# Mutating a nanobody against an aldolase

The target is an aldolase from Alphaproteobacteria: MNGSYADTMREREKSHEAKYKLEEELRFKAEARRNKLLGIWAAERMGMTGAETAAYAKEVVIVDLNESGVGDVVGKVFRDFEKRGVKLTANDIRVELDRLYPIAFKQISTEYPEALDKDHERVGD

The starting nanobody, numbered sequentially: EVQLVESGGGLVQPGGSLTLSCAASGSNLSNALMAWYRQAPGKKRELVAGIWGDGETLYADSVKGRFTISRDNAKNSVYLQMNSLRAEDTAVYYCAVLMGRSREFDHWGQGTLVTVSS

Co-folded model of the target and the binder:
Amino acid sequence: MNGSYADTMREREKSHEAKYKLEEELRFKAEARRNKLLGIWAAERMGMTGAETAAYAKEVVIVDLNESGVGDVVGKVFRDFEKRGVKLTANDIRVELDRLYPIAFKQISTEYPEALDKDHERVGD
Amino acid sequence: EVQLVESGGGLVQPGGSLTLSCAASGSNLSNALMAWYRQAPGKKRELVAGIWGDGETLYADSVKGRFTISRDNAKNSVYLQMNSLRAEDTAVYYCAVLMGRSREFDHWGQGTLVTVSS
């Protein structure tokens, strides 16, 4: 139960590394959730409902995953808005994206951790 | 350090099936997003399928209904069942663990070649 001083130091190093990894996973899940929420918002602006909205939200999440390092979700949504005649600008989409991050982060943080481990966020279905 | 080893690639006729496997070592990955990507000659690497730690999946439209991703957390492994294969599925398939937007935490396997040809 109690360890030596060296064991205690190793336990703390493992704890710091595990916490850092968990924080990075939380941020990644929050970004994926943010992109899902943006997709839902965008789909509604384009007149989509039900399954169509859910499918579009997945497309937005997938864009972020396809470009190693950086996805261009704002660009995707803007191009889709142009095709559907939605008169919002890329800046309007950026503003919404930025507004959605703290919302997504709070949702993920509430669903996380141990109490939500097996039912935590299902993003990018 | 995380290491990923793909297997199961090979030559198959159109309409055939293959199962790709990816064994991971060096870390517990039960909470990570694990994914299969592919890269055909002259094309960008693209997502094929992903599976979250809770079992939720996502698929590229081009493979939806034909490919199934699954994971076995006890074996630290992820699988891709590929059915109804087409010539356009020919590519090097890569297993990946995606942990964030920083390259420091993304890990990739060496790839396994799938060739769909008569």
């Amino acid at each position: 139960m109690n360890g030596s001083y060296a064991d205690t130091m190793r336990e703390r190093e493992k704890s710091h590394e595990a916490k850092y990894k968990l924080e990075e996973e939380l941020r990644f899940k929050a970004e994926a959730r943010r992109n899902k929420l943006l997709g839902i918002w965008a789909a509604e602006r384009m007149g989509m409902t039900g399954a169509e909205t859910a499918a579009y939200a997945k497309e937005v999440v997938i864009v972020d995953l396809n470009e190693s390092g950086v996805g261009d979700v704002v660009g995707k949504v803007f191009r889709d808005f142009e095709k559907r005649g939605v008169k919002l600008t890329a800046n309007d989409i950026r503003v919404e994206l930025d507004r959605l991050y703290p919302i997504a982060f709070k949702q993920i943080s509430t669903e996380y951790p141990e109490a939500l481990d097996k039912d935590h966020e299902r993003v990018g279905d | 350090e995380v290491q990923l080893v793909e297997s199961g690639g090979g030559l198959v006729q159109p309409g055939g099936s293959l199962t790709l496997s990816c064994a991971a070592s060096g870390s517990n990955l039960s909470n990570a997003l694990m994914a299969w990507y592919r890269q055909a000659p002259g094309k960008k690497r693209e997502l094929v399928a992903g599976i979250w730690g809770d079992g939720e999946t996502l698929y590229a439209d081009s493979v939806k209904g034909r490919f199934t991703i699954s994971r076995d957390n006890a074996k630290n492994s992820v699988y891709l069942q590929m059915n109804s294969l087409r010539a356009e599925d020919t590519a090097v398939y890569y297993c990946a663990v995606l942990m964030g937007r920083s390259r420091e935490f993304d890990h990739w396997g060496q790839g396994t070649l799938v060739t769909v040809s008569s």

Every structure and binding outcome below comes from computed models of the complex, not from measurement.

Trial 1. The Asp54Asn/Glu56Asp variant's predicted affinity for the target is roughly maintained. These CDR2 mutations neutralize one acid and shorten another. Neither position holds a steady target contact before or after, which may explain the indifference. The starting design remains the baseline.

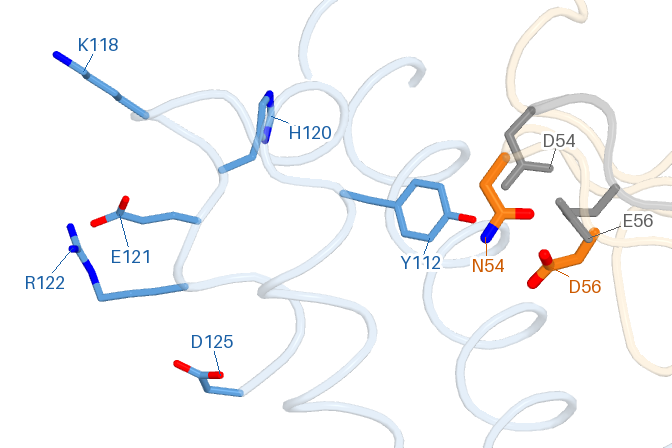
Asp54Asn and Glu56Asp, old side chains gray and new ones orange, with target residues including Lys118, His120 and Arg122 in blue. In every panel, a dashed line is a polar contact in that particular model; the text counts only contacts that most of the models share.

Trial 2. Predicted binding strength for the Asn31Asp/Leu58Lys variant is far lower than for the baseline. Asn31 in CDR1 only grazes target Lys29, whereas Leu58 in CDR2 rests against target Ile62 and Leu65. A charge plausibly suits that greasy patch poorly, but the variant has no reliable pose, and either mutation could be responsible.

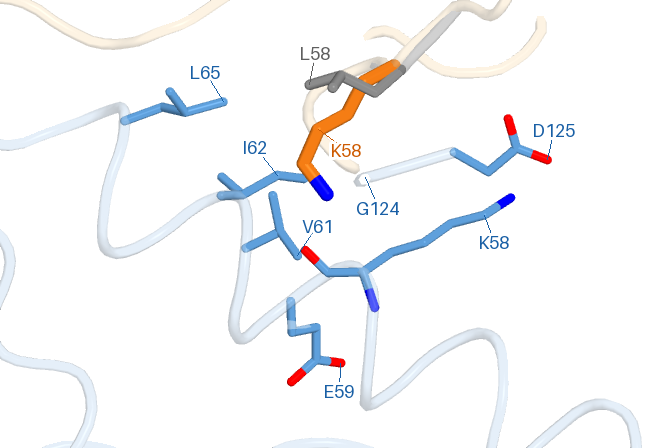
Leu58Lys laid onto the baseline pose, with target Val61, Ile62 and Leu65.

Trial 3. In this binder, Arg103Val with Phe105Leu is predicted to boost binding. In CDR3, Arg103 brushes target Ser68 and Gly69, while valine makes no lasting contact. Leu105 keeps phenylalanine's packing against target Glu24 but exchanges Tyr20 for Lys21. The smaller side chain may fit this helix better, though the two effects cannot be separated. Both mutations enter the baseline.

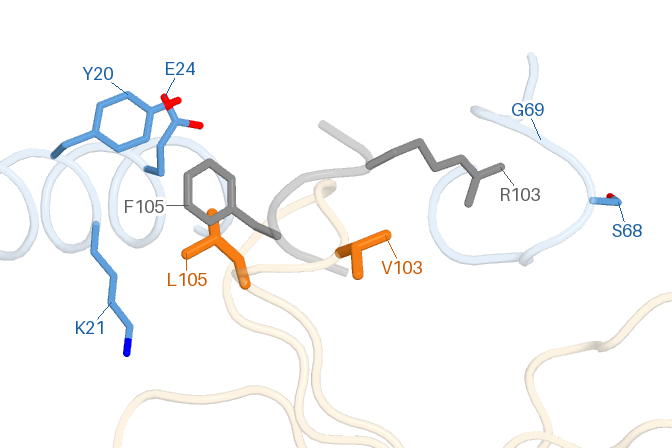
Phe105Leu and Arg103Val, with target Tyr20, Lys21, Glu24, Ser68 and Gly69.

Trial 4. Here is the prediction for Asn31Asp with Tyr59Leu: binding is sharply down. In the current baseline, Asn31 hydrogen-bonds through its backbone to target Lys29 and leans on Tyr112, while Tyr59 in CDR2 just reaches target Ile62. The variant cannot be placed confidently. Asn31Asp has now appeared in two losses, which makes it suspect, although neither tests it alone.

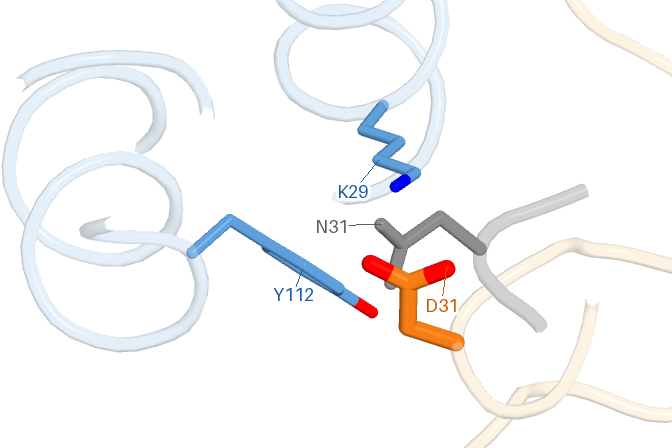
Asn31Asp, with target Lys29 and Tyr112.

Trial 5. The binder bearing Arg101Ala and Leu105Tyr is expected to hold the target far less well than the baseline. In CDR3, Arg101 forms salt bridges with target Glu31 and Asp64, and Leu105 lies against target Lys21 and Glu24. Alanine removes the charge, and tyrosine may crowd the helix. Without a dependable pose, the cause stays open.

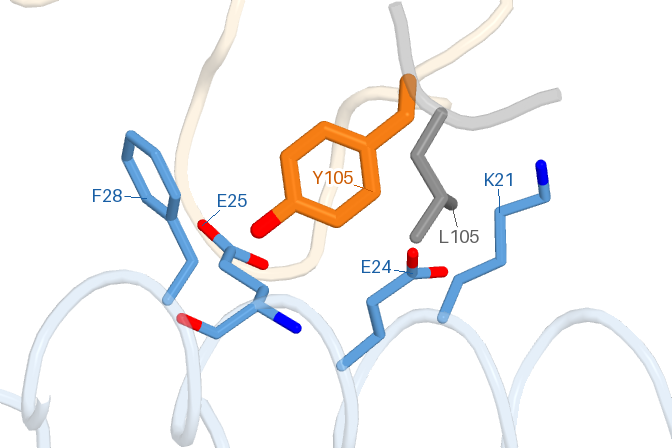
Leu105Tyr, with target Lys21, Glu24, Glu25 and Phe28.

Trial 6. There is reason to expect that Leu58Asp with Gly100His makes binding much weaker. The binder's Leu58 nestles against target Lys58, Val61 and Ile62, and Gly100 in CDR3 skims target Phe28. No convincing complex emerges. Burying a carboxylate is costly, and histidine could restrict a loop that glycine leaves flexible, so both may contribute.

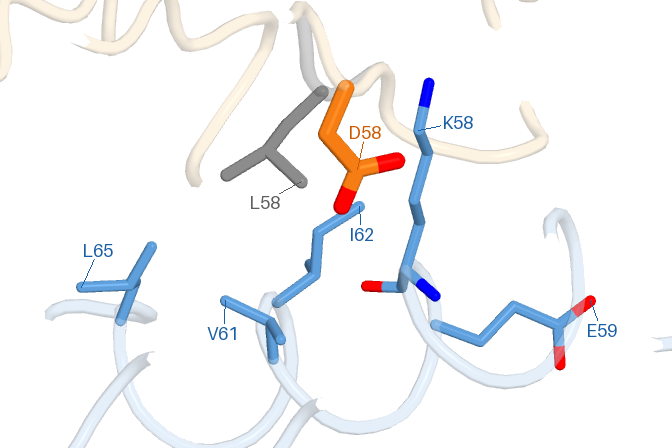
Leu58Asp laid onto the baseline pose, with target Lys58, Val61 and Ile62.

Trial 7. The Trp52Arg/Leu58Phe variant's predicted affinity falls steeply. Trp52 in CDR2 covers target Phe28 and Ala32, and arginine replaces its broad ring with a flexible, charged chain. Phenylalanine keeps binder position 58 hydrophobic but changes its shape. The pose is uncertain, so disrupted packing is only an inference.

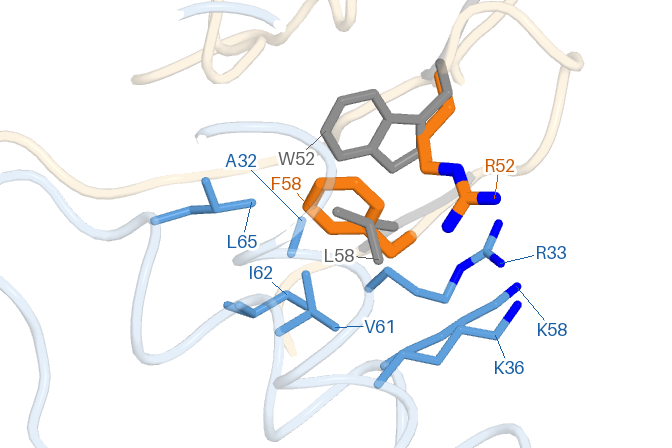
Trp52Arg and Leu58Phe laid onto the baseline pose, with target Ala32, Lys36, Val61 and Ile62.

Trial 8. Modelled binding strength for the Met99Ser/Arg101Ala variant is far below the baseline's. Met99 in CDR3 lies along target Glu25, which serine may be too short to reach, and alanine again forfeits the salt bridges of Arg101. The variant has no trustworthy pose, and the pairing leaves unclear which loss matters.

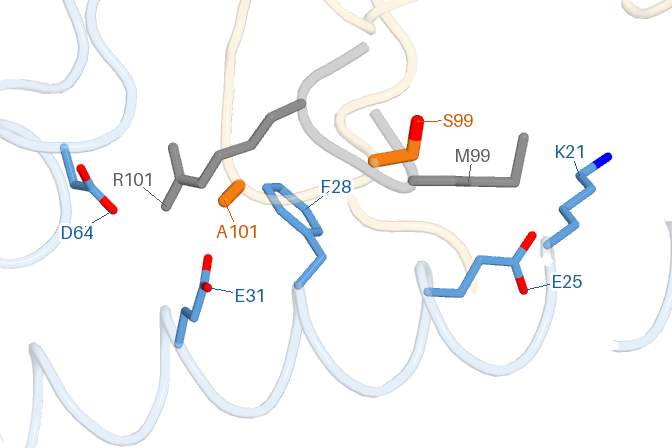
Arg101Ala and Met99Ser laid onto the baseline pose, with target Glu25, Glu31 and Asp64.

Trial 9. In this binder, Asp54Ser with Gly100Asp greatly reduces predicted binding. Asp54 has no steady partner and Gly100 only grazes target Phe28, so the contacts explain little, and the variant's placement is unresolved. Together with trial 6, the result suggests that binder position 100 has little room for a side chain.

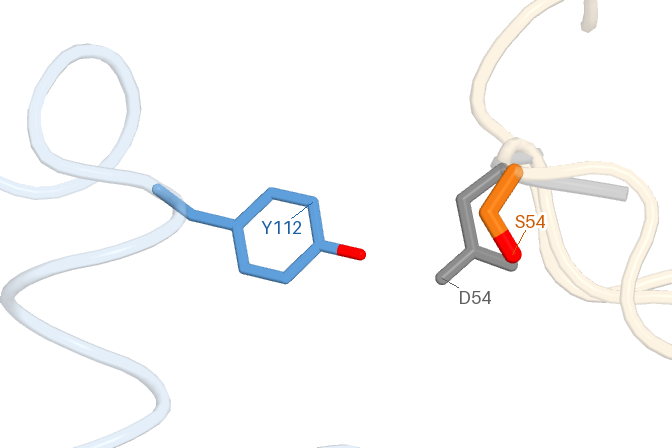
Asp54Ser laid onto the baseline pose, with target Tyr112.

Trial 10. For Asn31Leu with Leu98Asn, the prediction is that binding drops a long way. Asn31 contacts target Lys29 and Tyr112, and Leu98 in CDR3 presses on target Phe28. A polar amide is probably a poorer partner for that ring, and leucine might disturb CDR1, but no reliable pose is available to distinguish these ideas.

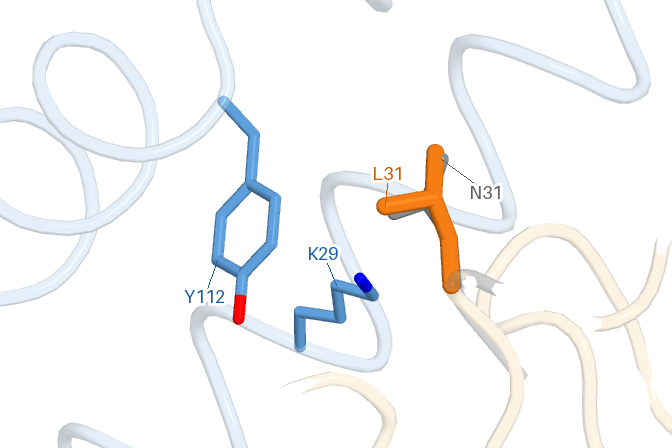
Asn31Leu laid onto the baseline pose, with target Lys29 and Tyr112.

Trial 11. The binder bearing Leu33Asp and Met99Leu is predicted to stick far less well than the baseline. Leu33 in CDR1 spans target Phe28 and Leu65, an unwelcoming setting for a charge. Met99Leu, beside target Glu25, is chemically milder, but it cannot be cleared, and the variant settles into no clear position.

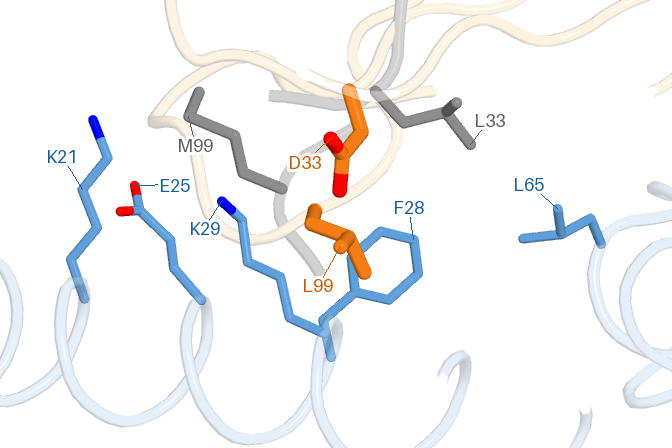
Met99Leu and Leu33Asp laid onto the baseline pose, with target Glu25, Phe28 and Leu65.

Trial 12. There is reason to expect that Ala32Tyr with Arg101Ala makes binding much stronger. The binder's Ala32, in CDR1, has no steady contact, whereas tyrosine both packs against and hydrogen-bonds to target Glu25. Ala101 gives up the salt bridges, sits against target Arg27 and Phe28, and hydrogen-bonds through its backbone to Glu24. Nearby, binder Ser102 and Glu104 gain hydrogen bonds to target Glu24 and Tyr20 respectively, while Leu105 leaves target Lys21. The small alanine may let CDR3 settle against the helix, though neither mutation earns sole credit. The salt bridges are evidently dispensable here, which shifts suspicion in trials 5 and 8 toward Leu105Tyr and Met99Ser. Ala32Tyr and Arg101Ala join the baseline.

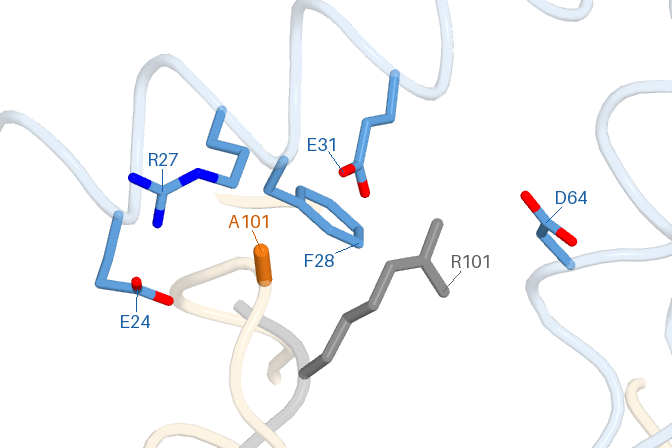
Arg101Ala, with target Glu24, Arg27, Phe28, Glu31 and Asp64.

Trial 13. The Glu56Asp/Met99Phe variant's computed affinity decreases greatly. Unlike in trial 1, Glu56 now forms a salt bridge with target Lys36, which the shorter aspartate may not reach. Met99 now only brushes target Glu25, but a rigid ring could crowd CDR3. With the pose in doubt, both explanations remain possible.

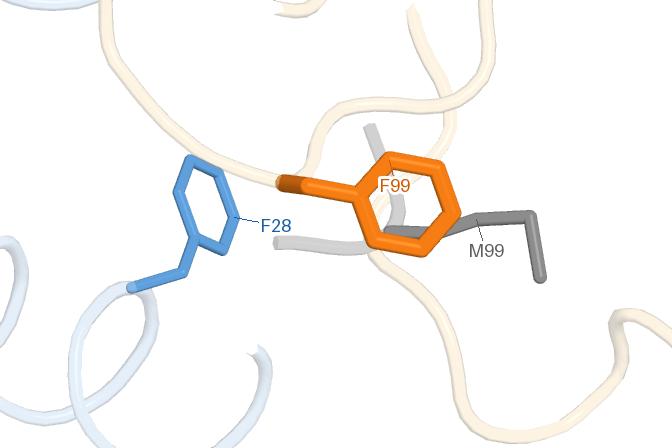
Met99Phe laid onto the baseline pose, with target Phe28.

Trial 14. Predicted binding strength for the Leu98Trp/Ser102Thr variant is much lower than for the baseline. Leu98 sits against target Phe28, and Ser102 hydrogen-bonds to target Glu24 through both backbone and side chain. Tryptophan adds considerable bulk and threonine a methyl branch. Either might spoil a close fit, though no credible pose confirms it.

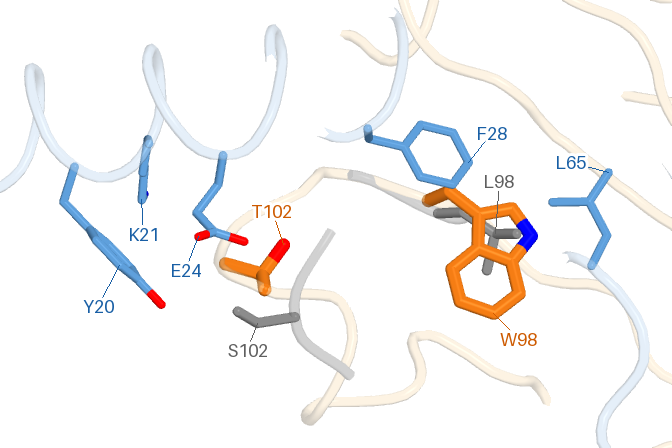
Leu98Trp and Ser102Thr laid onto the baseline pose, with target Glu24, Phe28 and Leu65.

Trial 15. In this binder, Tyr32Ala with Met99Arg is predicted to reduce binding severely. Removing the tyrosine erases its contacts with target Glu25, and Arg99 forms a salt bridge to that residue instead. The pose shifts, and Ala101 loses its hydrogen bonds to target Glu24 and its packing against Arg27. A new charge pair apparently cannot repay those losses, and the baseline stands.

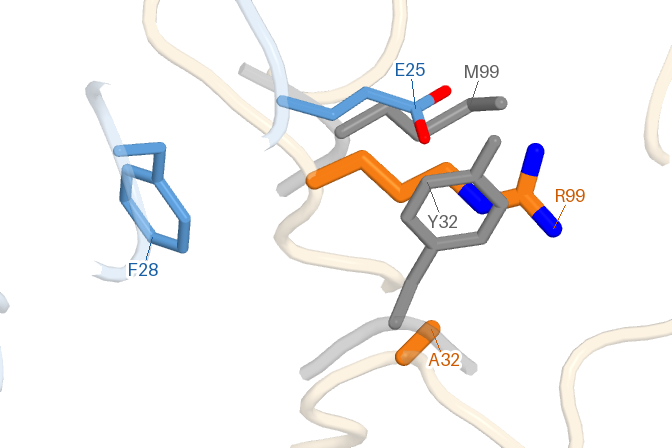
Met99Arg and Tyr32Ala, with target Glu25 and Phe28.

The best design overall comes from trial 12. It carries Ala32Tyr, Arg101Ala, Arg103Val and Phe105Leu, and is predicted to bind far better than the start, with a confidently modelled interface.

Its sequence is: EVQLVESGGGLVQPGGSLTLSCAASGSNLSNYLMAWYRQAPGKKRELVAGIWGDGETLYADSVKGRFTISRDNAKNSVYLQMNSLRAEDTAVYYCAVLMGASVELDHWGQGTLVTVSS

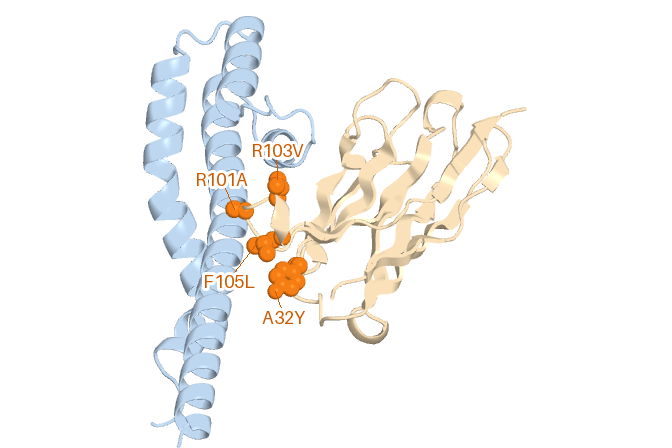
The final complex, with the target pale blue, the binder pale orange and side chains that differ from the start as orange spheres.

Against this target, the predictions favor a hydrophobic center. Binder Leu33, Trp52 and Leu98 gather around target Phe28, while binder Leu47 and Leu58 cover the helix bearing Ile62 and Leu65. Polar contacts surround this center: binder Glu56 pairs with target Lys36, and framework Tyr37 and Arg45 engage the target's Leu65 backbone and Glu67.

Along the target helix from Tyr20 to Phe28, they favor a binder with a hydrogen-bonding aromatic at 32 alongside a small residue at 101, a compact hydroxyl at 102, and leucine at 105, introduced with valine at 103. Because every trial pairs two mutations, preferences at single positions remain inferences. With that caution, the predictions argue against charged or polar side chains in the hydrophobic center, extra bulk at binder positions 58, 98, 100 and 105, and replacing Asn31 or Met99.